Q: The target is the CBM20 domain of alpha-amylase from Thermomonospora curvata.

Target sequence: GDDCTTVTARFHATVTTWYGQEVAVVGSIPELGSWQPAQGVRLRTDSGTYPVWSGAVDLPAGVGFEYKYVKLNRTAPWSGSRAATASPPWMTSGGGCSQNFYDSWR

Starting binder: GMSPQELRERIASVDANLDAFLSDTRKGLVSPAHINATLEMIVQVARAAATPEQRRKARNYMRRIRRLARTDPTVAAFLRRLAAQ

Predicted structure:
């Protein structure tokens, strides 16, 4: 079998935001916050890469999951998440210890 | 329609971020796409403003944006497109 017990998931999401918003990935497994936006993986962008938001997290190898992107506002809790994204192919066990995910906000 | 709660949340976001947004834009630290998305949100807030306080804030937001447009071509182009509507 493979030697990987974890796989680094690298998310690259094209998300239009207004200045001051942040983007996170949230998903069904604990490493993605168990669908709680405050516990999701925060993504980053800058003036050279906007509107692409990127980040990485180690996930258990061979475990399927669902995920979405959420926009977060800093001035108040975001109670009405505007997440809308396609569920990507499930991550399966494999030979690699890293996997890239490329998505856009829908 | 934007709900009154959503409008209040967006106004709070504009109030919290407008100074930094304008300053970073003058410094060239905000991409044109990010500028346009932010200005679109501010215009939506201004169009939805219902109370006298909200309308006063919206007028102030637009005044500051028009001032920035004097020196920023992305903001100037946005305002020209807005005026053509």
């Amino acid at each position: 079998g493979d030697d990987c017990t974890t796989v680094t998931a690298r998310f690259h999401a094209t998300v239009t935001t207004w200045y001051g918003q942040e983007v996170a990935v949230v998903g069904s497994i604990p490493e993605l916050g168990s669908w709680q936006p405050a516990q999701g993986v925060r993504l980053r962008t800058d003036s050279g890469t906007y509107p692409v938001w990127s980040g990485a997290v180690d996930l258990p190898a061979g475990v399927g999951f669902e995920y979405k992107y959420v926009k977060l506002n800093r001035t108040a809790p975001w109670s009405g998440s505007r997440a809308a994204t396609a569920s990507p192919p499930w991550m399966t066990s494999g030979g690699g210890c890293s996997q890239n995910f490329y998505d856009s906000w829908r | 329609g934007m709900s009154p709660q959503e409008l209040r949340e967006r106004i709070a976001s504009v109030d919290a971020n407008l100074d930094a947004f304008l300053s970073d834009t003058r410094k060239g630290l905000v991409s044109p796409a990010h500028i346009n998305a932010t200005l679109e949100m501010i215009v939506q807030v201004a169009r939805a403003a219902a109370t006298p306080e909200q309308r006063r804030k919206a007028r102030n937001y637009m005044r500051r944006i028009r001032r920035l447009a004097r020196t920023d071509p992305t903001v100037a182009a946005f305002l020209r497109r807005l005026a053509a509507q």

A: All structures and binding outcomes here are computed predictions, not measurements.

Q: Suppose S13E+A20G were introduced into the binder. What would happen to its binding?

A: It would probably weaken. Binder E13 keeps serine's hydrogen bond to target W18, lies against that ring and forms a salt bridge with target K71. But the binder shifts, and target Y19 loses its contacts with binder positions 20 and 21 and its hydrogen bond to binder D24. Those losses may outweigh the new charge pair.

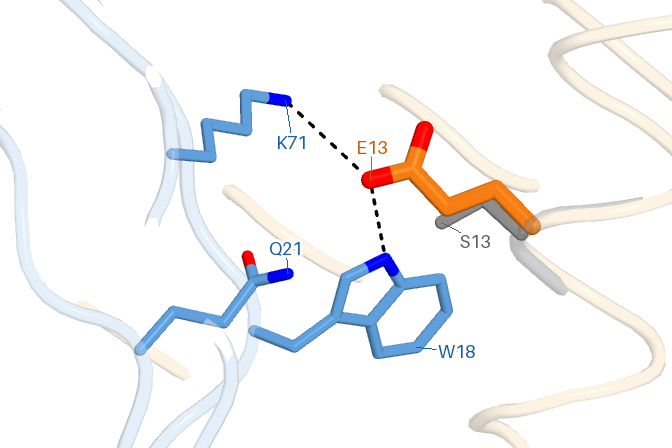
S13E near target W18, Q21 and K71, with the old binder overlaid on the new pose, the old side chain gray, the new one orange and target residues blue. The close-ups each come from a single predicted structure, whose polar contacts are dashed; some don't hold up in repeat predictions, and the text doesn't count them.

Q: Tell me whether A20G+Q44E affects how the starting binder binds.

A: It seems to: predicted binding weakens. In the binder's first helix, glycine trades alanine's packing against target Y19 for a backbone hydrogen bond. Binder position 44 makes no lasting contact either way. Target W18 loses a hydrogen bond to binder S13 and packing from H34 and T38, which may explain the decline.

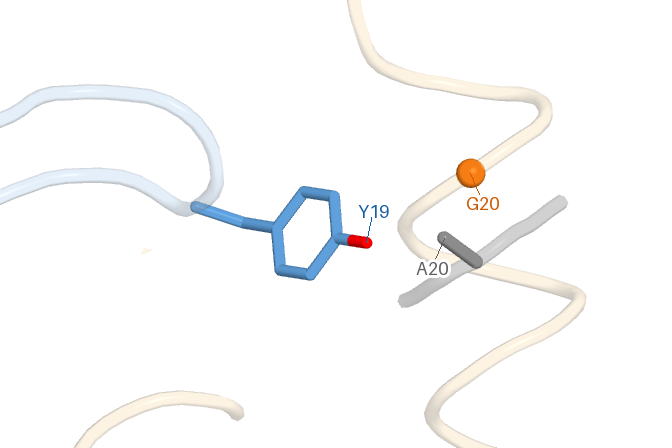
A20G beside target Y19.

Q: Briefly: L29S+A33W and binding?

A: Greatly impairs it, in the prediction. Binder loop residue L29 only grazes target S47, while A33, in the second helix, sits against target Y50. With both replaced, the binder cannot be placed reliably. Tryptophan may be too bulky there, though the loop change could also matter.

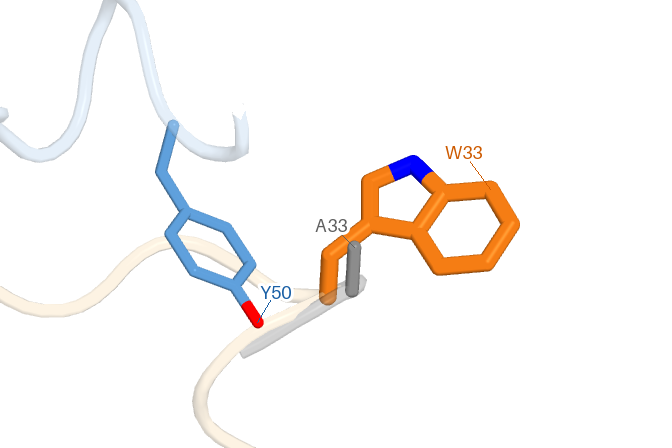
A33W with target Y50.

Q: Will S13A+A20G let the binder engage the target more strongly?

A: No, less strongly, as modelled. Alanine lacks the hydroxyl that bonds to target W18 and hardly reaches the ring, which also loses packing from binder T38. Glycine again makes a backbone hydrogen bond to target Y19, apparently too little to compensate. The starting binder remains the current lead.

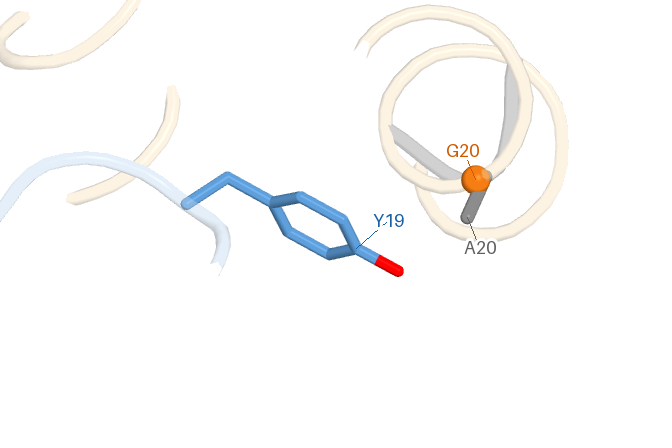
A20G next to target Y19.

Q: True or false: with S13F+A20S, the binder no longer binds as well as the current lead.

A: False; it is predicted to bind slightly better. Binder F13 gives up the hydrogen bond to target W18 but spreads across target W18, Y19, G20, Q21 and N73, a loop surface that plausibly suits a broad ring. Binder S20 keeps the packing against Y19 and adds a backbone hydrogen bond. Either could help, and both carry forward.

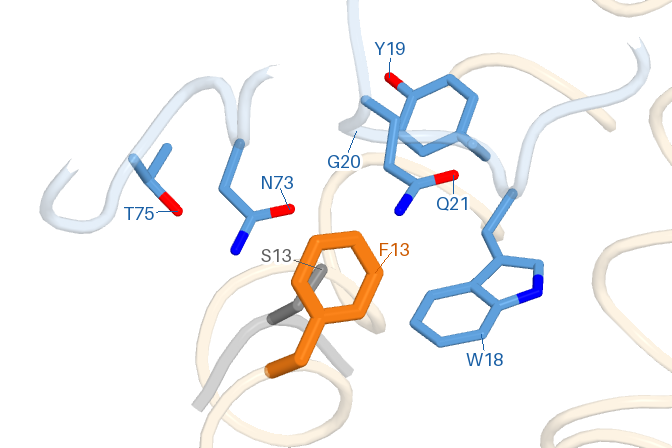
S13F among target W18, Y19, G20, Q21, N73 and T75.

Q: Suppose S20L+M41Y were introduced into this new lead. What would happen?

A: Binding would probably weaken sharply. In the lead, binder S20 fits against target Y19 and binder M41 against target W18; the variant has no dependable placement. Both replacements are larger, and tyrosine is less pliable than methionine, so crowding at either target ring is plausible.

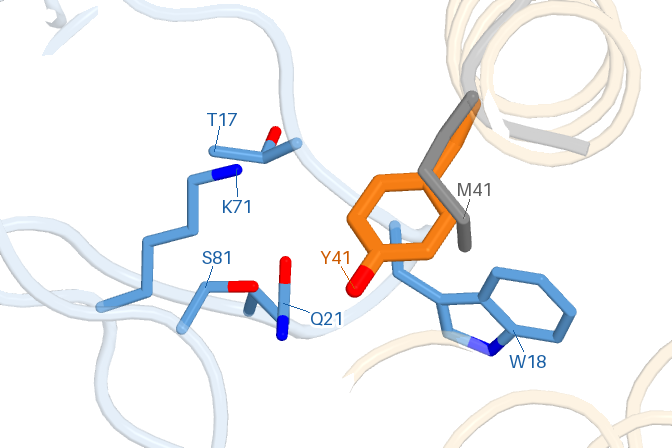
M41Y with target T17, W18, Q21, K71 and S81, the old binder overlaid on the new pose.

Q: Tell me whether F13E+A76R affects binding.

A: It seems to: modelled binding weakens. Binder E13 touches and hydrogen-bonds to target W18 but lacks phenylalanine's wider coverage. As in the first step, the binder shifts, and its F21 packing and D24 hydrogen bond to target Y19 disappear, a likely cost. Binder position 76, in the fourth helix, has no stable contact before or after.

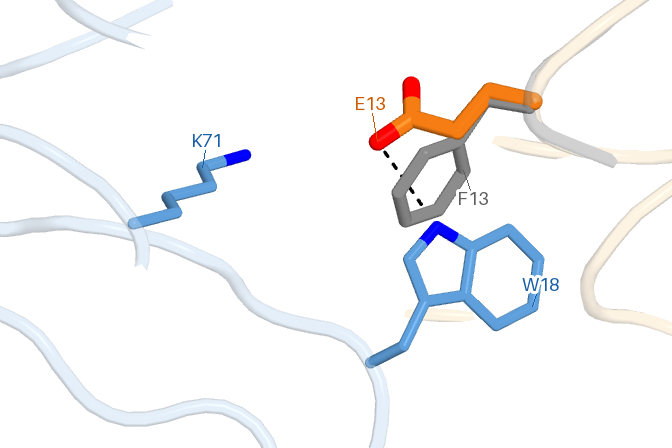
F13E near target W18 and K71, the old binder overlaid on the new pose.

Q: Briefly: F21L+T38I and binding?

A: A large predicted loss. Binder F21 and T38 both rest against target Y19, and T38 also hydrogen-bonds to its backbone. Isoleucine has no hydroxyl to offer, and leucine has no aromatic ring. Either loss could matter, but the new arrangement is too uncertain to tell.

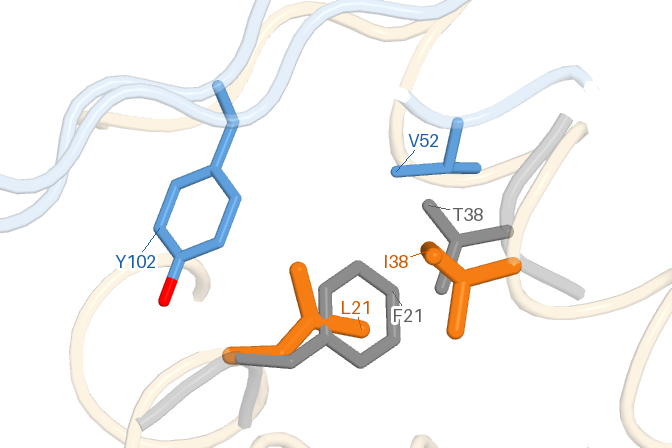
T38I and F21L with target V52 and Y102, the old binder overlaid on the new pose.

Q: Will S20G+I65A let the binder engage more strongly?

A: No, about as strongly, by the prediction. Binder G20 loses serine's packing against target Y19 but keeps the backbone hydrogen bond, which needs no side chain. New contacts from binder F13 to target W78 and binder H34 to target W18 may compensate. Binder position 65, in the third helix, stays off the interface. Neither change is kept.

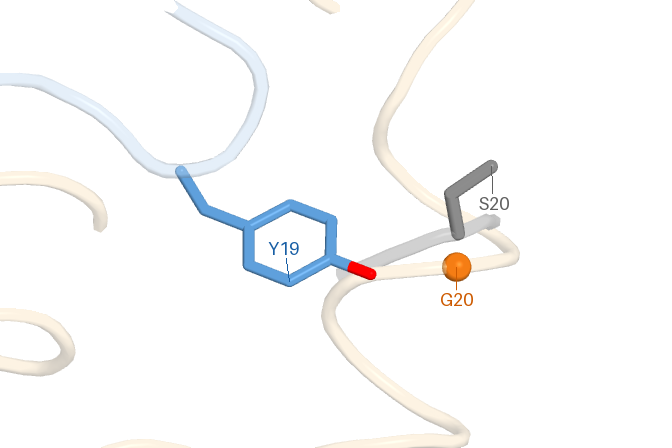
S20G beside target Y19.

Q: True or false: with F13N+F21D, the binder no longer binds as well as the current lead.

A: True, it is expected to bind far less well. The binder's F13 ring covers the loop around target W18, and its F21 ring meets target Y19. Smaller polar replacements presumably cover these aromatic residues poorly, and no trustworthy bound arrangement emerges.

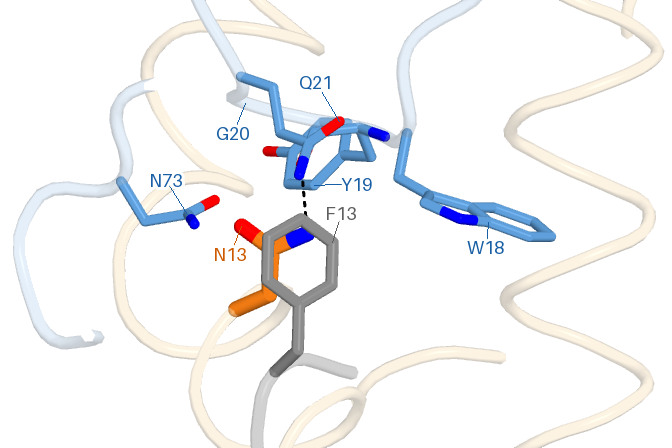
F13N with target W18, Y19, G20, Q21 and N73.

Q: Suppose F13L+F21M were introduced. What would happen to binding?

A: It would probably weaken a great deal. Binder M21 still meets target Y19, but binder L13 reaches only target W18, letting go of Y19, G20, Q21 and N73. Both replacements are hydrophobic, which suggests that shape or aromatic character matters at one or both positions.

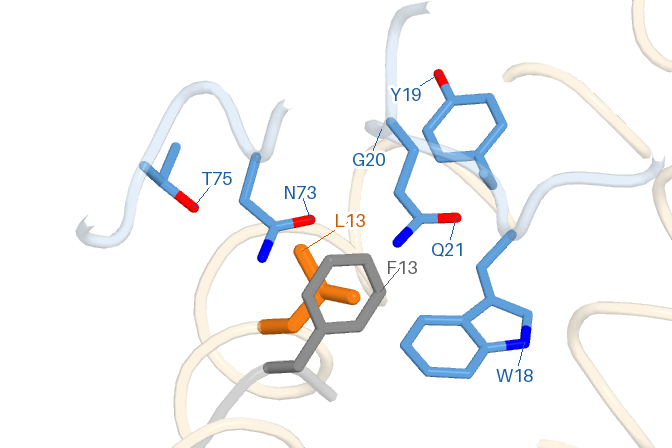
F13L among target W18, Y19, G20, Q21, N73 and T75.

Q: Tell me whether F21I+H34M affects binding.

A: It appears to: computed binding weakens. Binder I21 still lies against target Y19, and binder M34 against target Y19 and Y50. However, histidine's hydrogen bonds to target T17 and the Y19 backbone are gone. Losing those, or the F21 ring, may outweigh a new hydrogen bond from binder N17 to target R74.

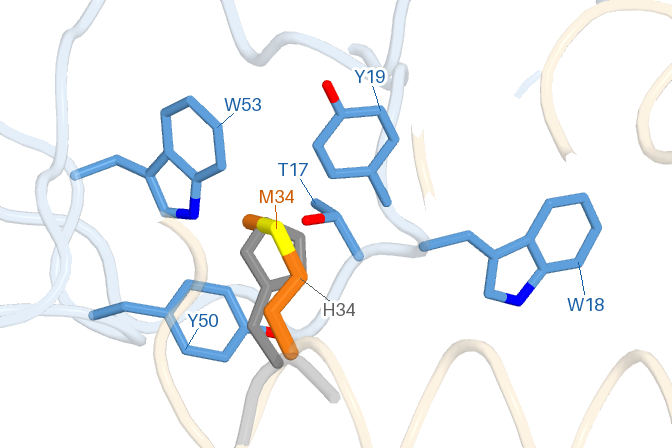
H34M with target T17, W18, Y19, Y50 and W53.

Q: Briefly: A16L+H34V and binding?

A: Impairs it, as modelled. Binder A16 only skims target T75, whereas leucine reaches target R74. Binder V34 keeps contact with target Y19 and Y50 but, like methionine, drops histidine's hydrogen bonds. A nonpolar side chain may suit this spot less well, though neither step tests that alone.

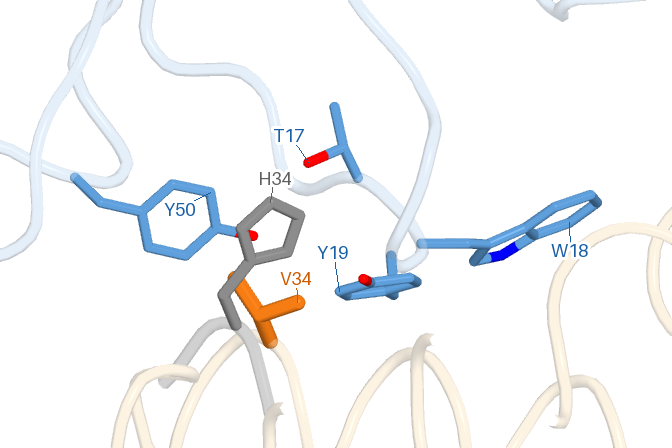
H34V with target T17, W18, Y19 and Y50.

Q: Will S20G+V30L let the binder engage more strongly?

A: Yes, more strongly, in the prediction, and both changes join the current lead. Binder G20 keeps the backbone hydrogen bond to target Y19, and L30, in the binder's loop, leans on Y19 as valine does. Since S20G makes little difference alongside I65A, a better fit from the longer leucine is a reasonable guess, but the contacts don't explain the gain. Binder H34 even loses its hydrogen bonds, so they seem dispensable here.

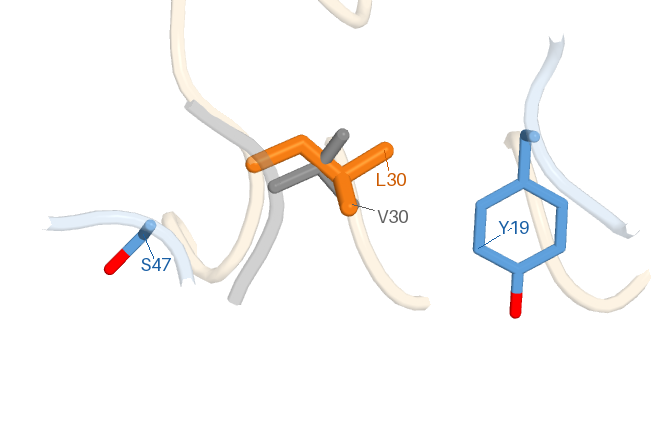
V30L near target Y19 and S47.

Q: True or false: with R10V+F13I, the binder no longer binds as well as the current lead.

A: True, predicted binding is much poorer. Binder R10 and F13 both lie against target W18 from the first helix. Valine and isoleucine are shorter and branch close to the backbone, so they may fail to cover that ring. The variant settles into no convincing position.

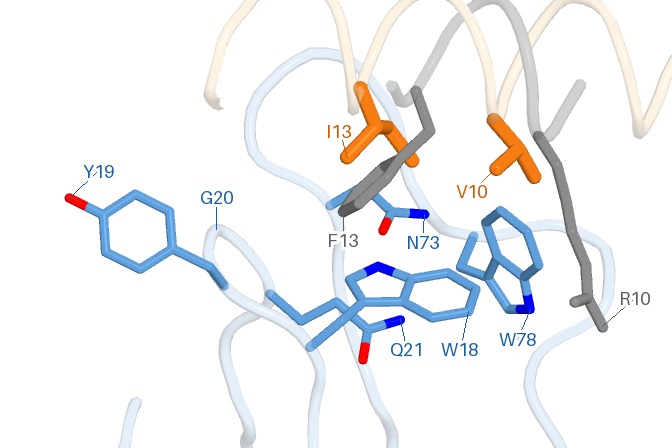
F13I and R10V with target W18, Y19, G20, Q21, N73 and W78.

Q: Suppose N17T+H34W were introduced. What would happen?

A: Binding would probably weaken. Binder position 17 only brushes the target with either side chain. Binder W34 keeps target Y50 but leaves Y19 for target T45, D46 and W53. Taken with the methionine and valine variants, this hints that histidine's compact, polar ring fits the site better.

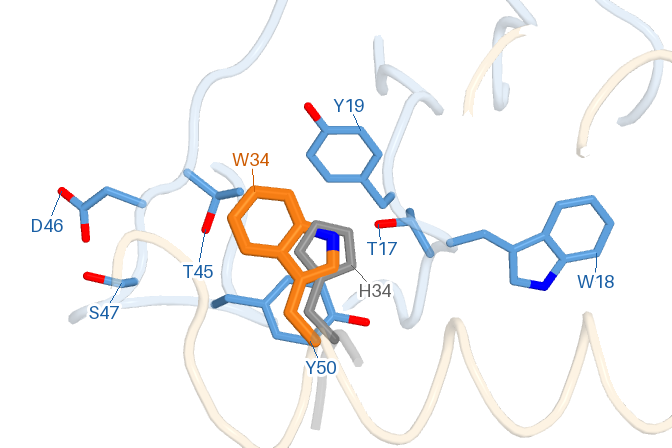
H34W with target T17, W18, Y19, T45, D46, S47 and Y50.

Q: Tell me whether F13E+S31A affects binding.

A: It seems to: predicted binding improves, and both changes are kept. Binder E13 gives up phenylalanine's contacts with target Y19, G20 and Q21, but lies along W18, N73 and R74. It hydrogen-bonds to target W18, T75 and the backbone of R74 and T75, a good use of a carboxylate. Binder A31 nestles against target S47 and Y50, which serine only grazes, and binder N17 now engages target Y19 and R74.

In the earlier glutamate steps, the binder shifts and misses those bonds to R74 and T75. Its loop, now carrying L30 and A31, may hold it where they can form, though no step isolates that effect.

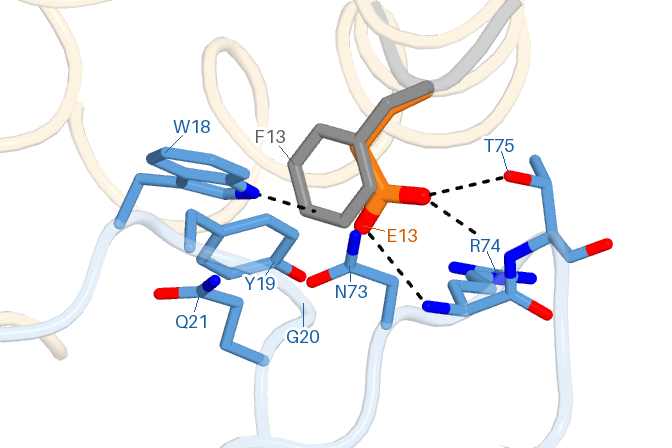
F13E among target W18, Y19, G20, Q21, N73, R74 and T75.

Q: Which design comes out best overall?

A: The one carrying S13E+A20G+V30L+S31A relative to the start. It is predicted to bind far better than the starting binder, with a confidently modelled interface. It includes the very pair that loses in the first step, so the value of a change can depend on the residues around it.

Final binder: GMSPQELRERIAEVDANLDGFLSDTRKGLLAPAHINATLEMIVQVARAAATPEQRRKARNYMRRIRRLARTDPTVAAFLRRLAAQ

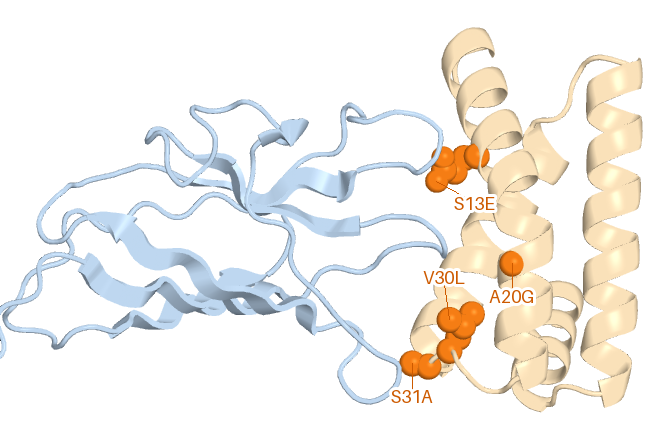
The final complex, with the target pale blue, the binder pale orange and side chains that differ from the start as orange spheres.

Q: What does this target want from a binder?

A: The predictions favor surrounding the target's aromatic loop residues W18, Y19 and Y50. Target W18 takes packing from the binder's long R10 and M41, along with E13, H34 and T38. Target Y19 takes the binder's aromatic F21 and aliphatic L30, plus hydrogen bonds from polar N17, D24 and T38 and the backbone of a small residue at 20. Target Y50 takes the binder's small A31 and A33 and the ring of H34. At binder position 13, they favor phenylalanine for coverage, or glutamate when it can reach target R74 and T75.

They disfavor designs with bulk at binder positions 20, 33 or 41, aliphatic side chains at 13, or replacements for R10, F21, H34 or T38, as well as shifts that loosen the hold on target Y19. Because the changes come in pairs, each single-position preference remains an inference.